# Side-chain swaps at a nanobody interface with a single-stranded DNA-binding protein

The target is the single-stranded DNA-binding protein of *Glaesserella parasuis*.

Target sequence: MSSLNEVRIIGYVGQDPELRSTPNGDLVCNFSVATSEEWTDKISGEKMKHTEWHRVVLFRGLAEVAKNFLRKGSQVFVSGKLKTNKWTDANGIERAIVQIQGDNLILLGGNQSREPVSIQPQNASDVPDSDIPF

Starting nanobody, numbered sequentially along the chain: QVQLVESGGGLVQAGGSLRLSCAASGFTSQYLVMYWYRQAPGKEREWVAAIDVNIGRLRYADSVKGRFTISRDNAKNTVYLQMNSLKPEDTAVYYCNVVNTVLTPSDRDYWGQGTQVTVSA

Computed backbone of the complex, before any changes:
Amino acid sequence: MSSLNEVRIIGYVGQDPELRSTPNGDLVCNFSVATSEEWTDKISGEKMKHTEWHRVVLFRGLAEVAKNFLRKGSQVFVSGKLKTNKWTDANGIERAIVQIQGDNLILLGGNQSREPVSIQPQNASDVPDSDIPF
Amino acid sequence: QVQLVESGGGLVQAGGSLRLSCAASGFTSQYLVMYWYRQAPGKEREWVAAIDVNIGRLRYADSVKGRFTISRDNAKNTVYLQMNSLKPEDTAVYYCNVVNTVLTPSDRDYWGQGTQVTVSA
């Protein structure tokens, strides 16, 4: 049997990545990436923009690279797969979010310039980042 | 076949300098991050310096900023660690490490055998 699960994005990091350890001692790094689409509204003629926030998780060597080289506003290429992370919270409630588990990371830009991104990254999830186990 | 060979370790008095080299071969991508790590006896391994090979961006651990300098010779595919103002707490085995950031599922993490640096008081 075969299938394909693949995501590729180029975007801007929303906040400084945080490095953590899994219970098994593996390094893990989480951050958000903003991608944007622009278009002209056919009726009003106005320029429109939509920003989509992606949760990225990296492990082991890629996690350390991301922690050391990425900051808020860094431009990055990430490719990987969609993965649902599930856990039971402190109240016994089952939670799930979808993350991009990164398999490839390209650090973009020469000298790092700080591009303005939204003040807070926004994901469509109602789960705070601090409640996500990794 | 990827190979990493460190050299340049040794015994030096406090305040002295050493230059470590890591000769790298067998890589087919420029999407690499090259690290120097160190591990003192009984301590966890820690990174001290890193270079993003693609764009030349450098990073240092706080404990070595201003004393250590990482550099790369693209013609020889060799990474250097210039260690100045050495202290006894810099005594460790120093490892060259390469992270290949664009290979999947084998995001390969390559390590040299290490070179001993001993700083006497």

All structures and binding changes described here are computational predictions, not laboratory measurements.

## The face against the target's helical residues

Round 1 pairs Tyr35Lys in CDR1 with Ala50Val in CDR2 and is predicted to weaken binding greatly. In the parent, meaning the best design so far, Tyr35 rests on target Val65 and hydrogen-bonds to target Asn68, while Ala50 meets target Phe69. The variant cannot be placed reliably. A partly buried charge or crowding beside the target's ring could be responsible, and neither swap is kept.

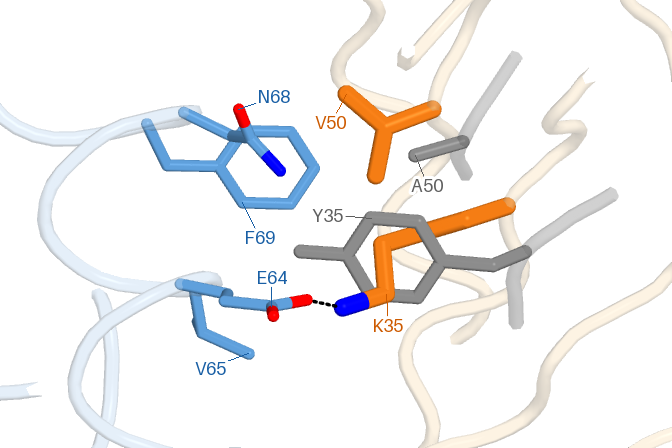
Tyr35Lys and Ala50Val beside target Glu64, Val65, Asn68 and Phe69, with old side chains gray, new ones orange and target residues blue. In every panel, a dashed line is a polar contact in that particular model; the discussion ignores those that don't recur across predictions.

In round 2, Tyr31Trp with Tyr35Trp scores below the parent. Binder Tyr31, also in CDR1, normally lies against target Ile106. Both positions stay aromatic, so the larger rings may fit poorly, although the new binding geometry is too uncertain to show this.

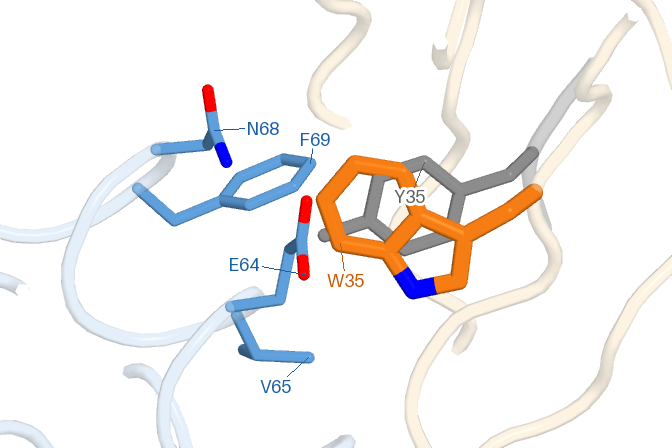
Tyr35Trp near target Glu64, Val65, Asn68 and Phe69.

Round 3, Ala50Phe with Thr104Arg, is computed to be strongly unfavorable. Binder Thr104 in CDR3 has no consistent target partner, whereas Ala50 already reaches target Phe69 with only a methyl group. A phenyl ring might overfill that space, but no dependable arrangement emerges and the arginine may also contribute.

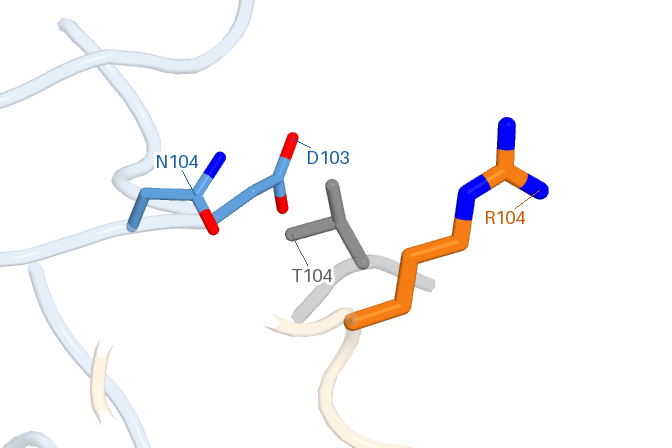
Thr104Arg, overlaid on the parent's pose, near target Asp103 and Asn104.

## The CDR3 and CDR2 loops along helix and strand

Round 4 introduces Val99Ala and Thr101Phe in CDR3 and scores far below the parent. Binder Val99 covers target Gly61 and Val65. Binder Thr101 nestles among target Leu62, Val65 and Leu105, hydrogen-bonding to the Leu105 backbone through both its main chain and its side chain. The variant's placement is unresolved, but alanine offers less packing surface, and phenylalanine replaces a compact hydroxyl-bearing group with a bulky ring.

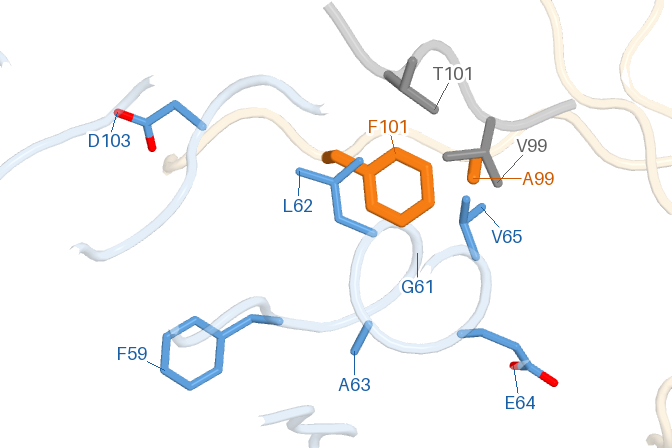
Val99Ala and Thr101Phe, overlaid on the parent's pose, with target residues including Gly61, Leu62 and Val65.

Asp107Trp, alone in round 5, is predicted to boost binding and enters the parent. Neither residue at this CDR3 position makes lasting contact with the target, so the contacts do not explain the gain.

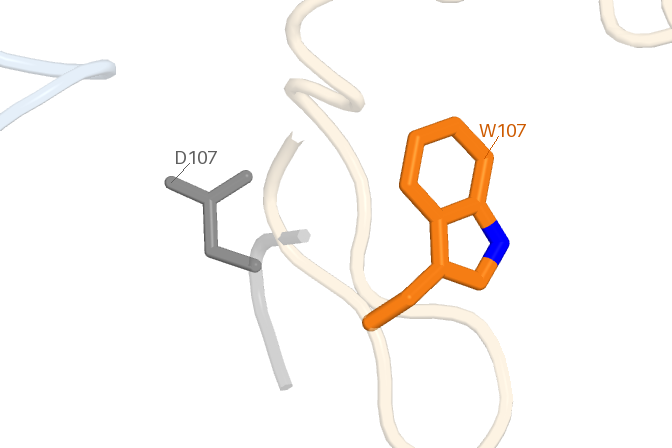
Asp107Trp, with the old binder overlaid on the new pose and no target residue close enough to draw.

Round 6 tests Ile55Val, which leaves predicted binding about unchanged. This CDR2 isoleucine only grazes target Gly109, so little seems lost when the shorter valine falls out of contact. The parent retains Ile55.

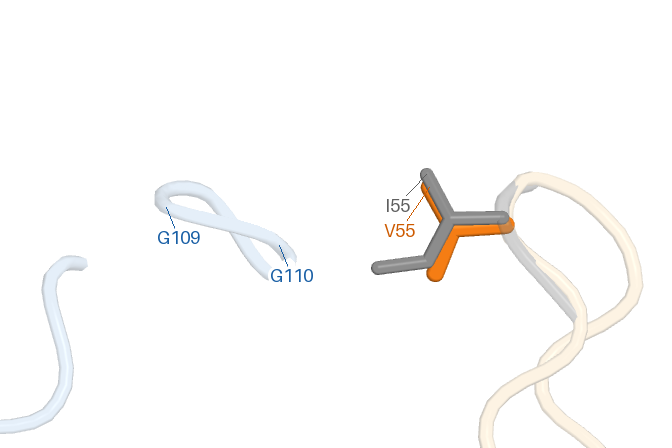
Ile55Val near target Gly109 and Gly110.

Ile51Leu with Thr101Gly, in round 7, is far inferior by the score. Binder Ile51 in CDR2 merely brushes target Phe69, while glycine at 101 removes the side chain bridging the target's helix and strand and may loosen CDR3. That makes glycine the likelier cause, though the swaps are not separated and the variant lacks a trustworthy bound model.

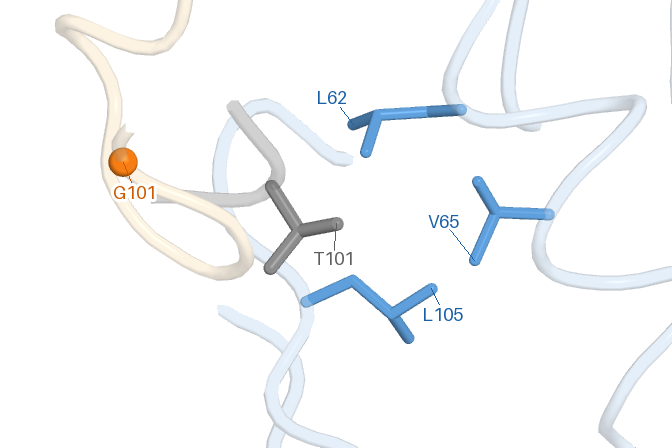
Thr101Gly, overlaid on the parent's pose, beside target Leu62, Val65 and Leu105.

Round 8 combines Val99Tyr with Leu103Gly and is predicted to strengthen binding, so both are carried forward. Tyr99 keeps valine's contacts with target Gly61 and Val65, and also packs against target Leu62 and hydrogen-bonds to its backbone. A broad ring plausibly suits the helix surface left open by a glycine. Binder Gly103 preserves a main-chain hydrogen bond to target Asn104, which requires no leucine side chain.

Elsewhere, binder Asn54 and Arg59 gain hydrogen bonds to the backbones of target Leu107 and Phe69, respectively, while binder Tyr35 loses its packing against target Val65. The improvement belongs to the pair of swaps.

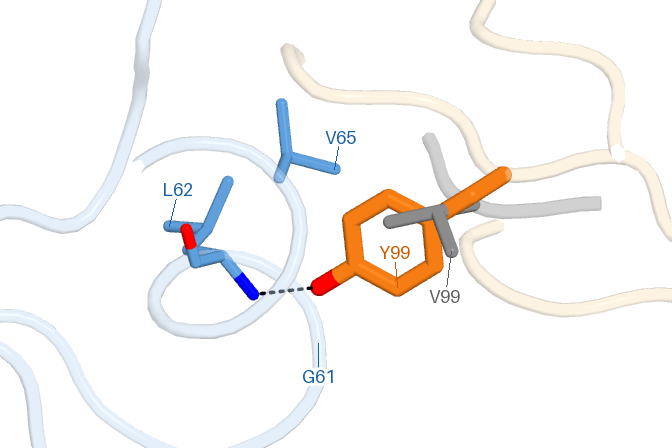
Val99Tyr beside target Gly61, Leu62 and Val65.

In round 9, Ile55Phe and Thr101Asn are predicted to diminish binding sharply. The parent's Ile55 skims target Leu107, Leu108 and Gly109, and the variant's contacts cannot be assigned with confidence. Asparagine can hydrogen-bond but lacks threonine's methyl group and branching, which may matter beside target Leu62 and Val65. The added phenylalanine could also interfere.

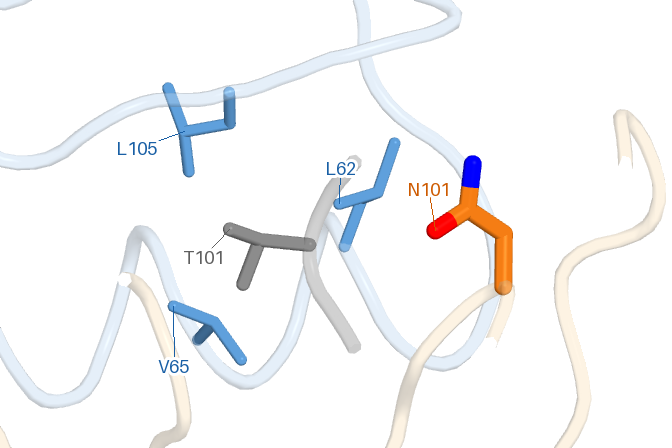
Thr101Asn, overlaid on the parent's pose, near target Leu62, Val65 and Leu105.

## CDR1 and CDR3 around target Ile106

Round 10 applies Tyr31Phe and the reversion Tyr99Val, and the result is inferior by the score. Phe31 still lies against target Ile106, but Val99 gives up both the packing and the hydrogen bond at target Leu62. Binder Asn54 also loses its bond to target Leu107. This partial reversal of round 8 suggests that Tyr99 is useful, and it stays.

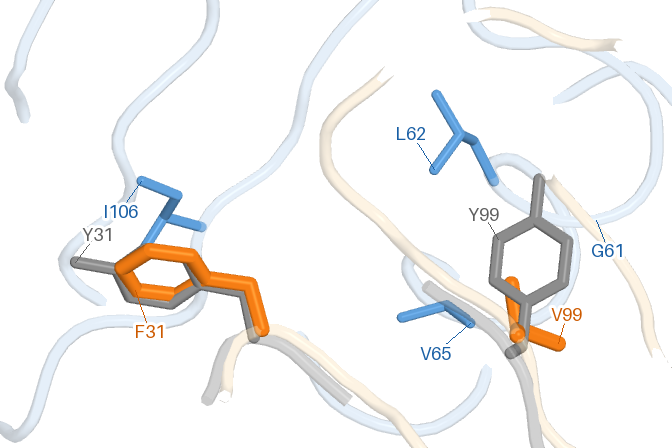
Tyr99Val and Tyr31Phe with target Gly61, Leu62, Val65 and Ile106.

Tyr31Gly with Arg108Lys, in round 11, is computed to be highly unfavorable. Glycine abandons target Ile106. In CDR3, lysine keeps arginine's hydrogen bond to the backbone of target Asp103 but not the one to target Asn104, perhaps because an amine spans less than a guanidinium group. Binder Trp47 also loses its packing against target Asn68, and binder Arg59 its bond to target Phe69. New packing between binder Ile55 and target Leu107 evidently does not compensate.

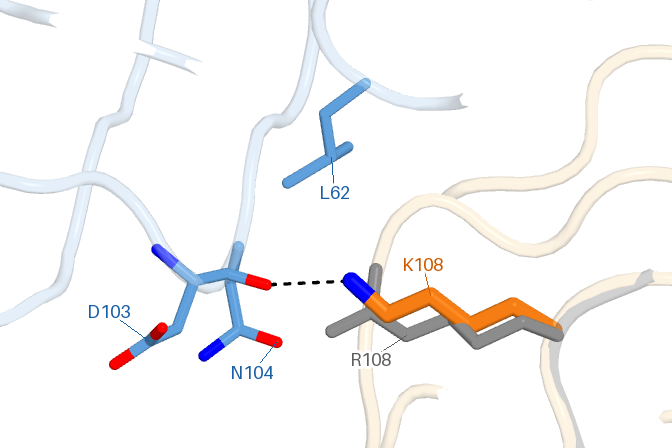
Arg108Lys near target Leu62, Asp103 and Asn104.

Round 12, Tyr35Ser with Val102Arg, scores below the parent. Serine appears too short to keep tyrosine's hydrogen bond to target Asn68. Arg102 lies against target Asn104 and Ile106 as valine does, but neighboring binder Gly103 loses its bond to that asparagine. These losses may outweigh a new contact between binder Arg108 and target Leu62.

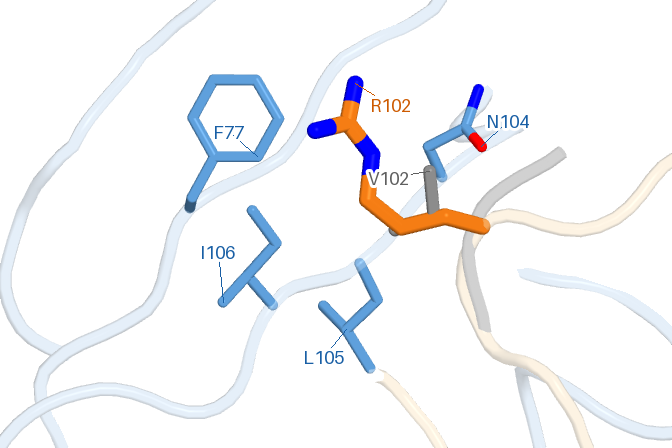
Val102Arg with target Phe77, Asn104, Leu105 and Ile106.

## CDR2 and the surroundings of target Phe69

In round 13, Tyr31Phe with Arg57Leu is superior by the score and becomes the parent. Phe31 maintains contact with target Ile106 without a hydroxyl. In CDR2, Leu57 forfeits arginine's hydrogen bond to the backbone of target Gly110, but stays against target Phe69 and reaches Gln112. Binder Ile55 now settles onto target Leu107 and Leu108.

A more continuous nonpolar patch may offset two further losses: the bond from framework Tyr37 to target Glu64, and the packing of binder Thr101 against target Leu105. Tyr31Phe appears in both a gain and a loss, so its own effect remains uncertain.

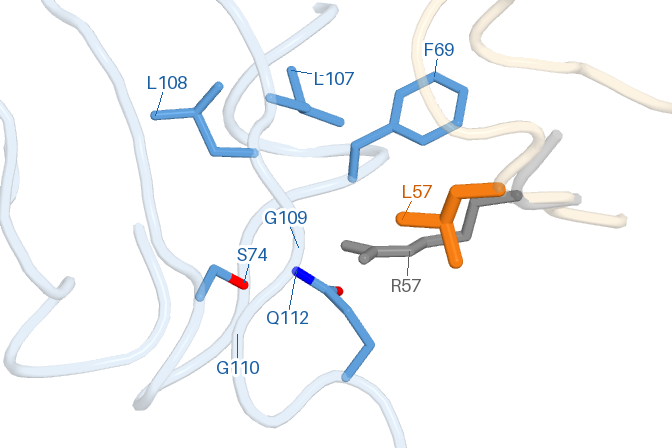
Arg57Leu amid target residues including Phe69, Leu107, Gly110 and Gln112.

Asp52Asn, in round 14, scores about level with the parent and is not adopted. Binder Asp52 touches target Phe69 and Leu107, whereas asparagine touches only Phe69. Binder Tyr37 regains its bond to target Glu64 as binder Ile55 leaves target Leu108. The negative charge at 52 therefore seems dispensable.

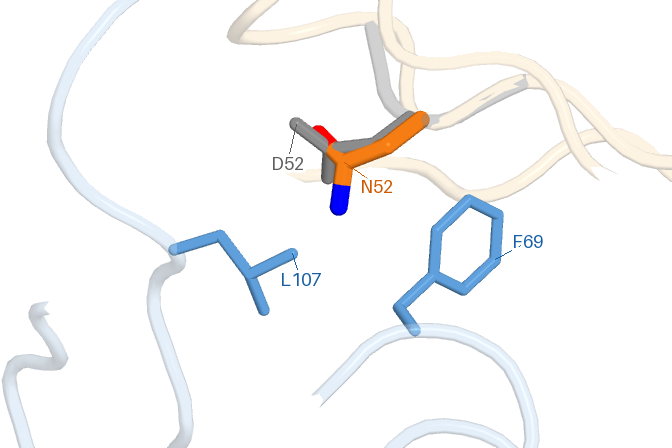
Asp52Asn beside target Phe69 and Leu107.

Round 15 brings Leu32Ile in CDR1 and Val53Met in CDR2, which together are computed to be roughly neutral, leaving the parent in place. Neither position engages the target consistently, before or after. Binder Tyr37 recovers its bond to target Glu64 while binder Arg108 loses its bond to target Asn104, possibly an even trade.

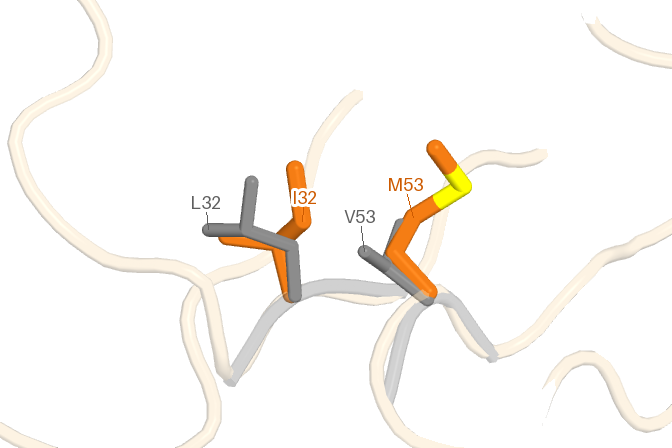
Leu32Ile and Val53Met, with no target residue close enough to draw.

## The interface as a whole

The best design is that of round 13, carrying Tyr31Phe, Arg57Leu, Val99Tyr, Leu103Gly and Asp107Trp. It scores far above the starting nanobody, and its interface is predicted with confidence.

Final sequence: QVQLVESGGGLVQAGGSLRLSCAASGFTSQFLVMYWYRQAPGKEREWVAAIDVNIGLLRYADSVKGRFTISRDNAKNTVYLQMNSLKPEDTAVYYCNVYNTVGTPSWRDYWGQGTQVTVSA

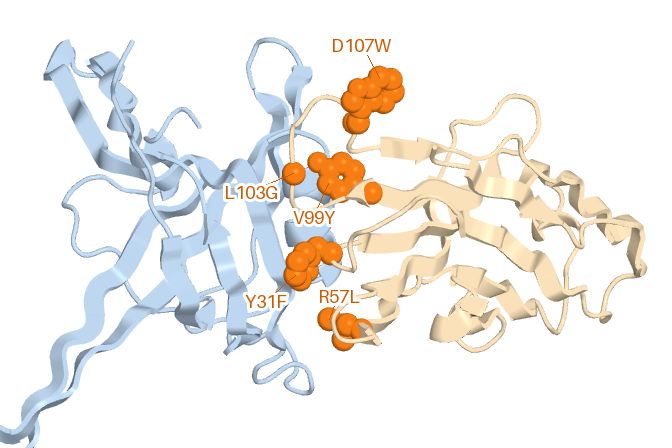
The final complex, with the target pale blue, the binder pale orange and side chains that differ from the start as orange spheres.

The predictions favor a binder whose CDR3 spans the target's helix and strand. Tyr99 covers target Gly61, Leu62 and Val65, compact Thr101 bonds to the backbone of target Leu105, and Val102, Gly103 and Arg108 gather around target Asn104. They also favor tyrosine or phenylalanine at binder position 31 against target Ile106, Tyr35 reaching target Asn68, and small Ala50 with nonpolar Leu57 around target Phe69. Binder Trp107 helps without an evident contact, while positions 32, 52, 53 and 55 tolerate the conservative swaps tried.

The predictions argue against replacing binder Thr101 or Tyr35, enlarging Ala50, or removing the ring at 31 or 99. Each of these cautions rests on paired swaps, so the share of any one position remains an inference.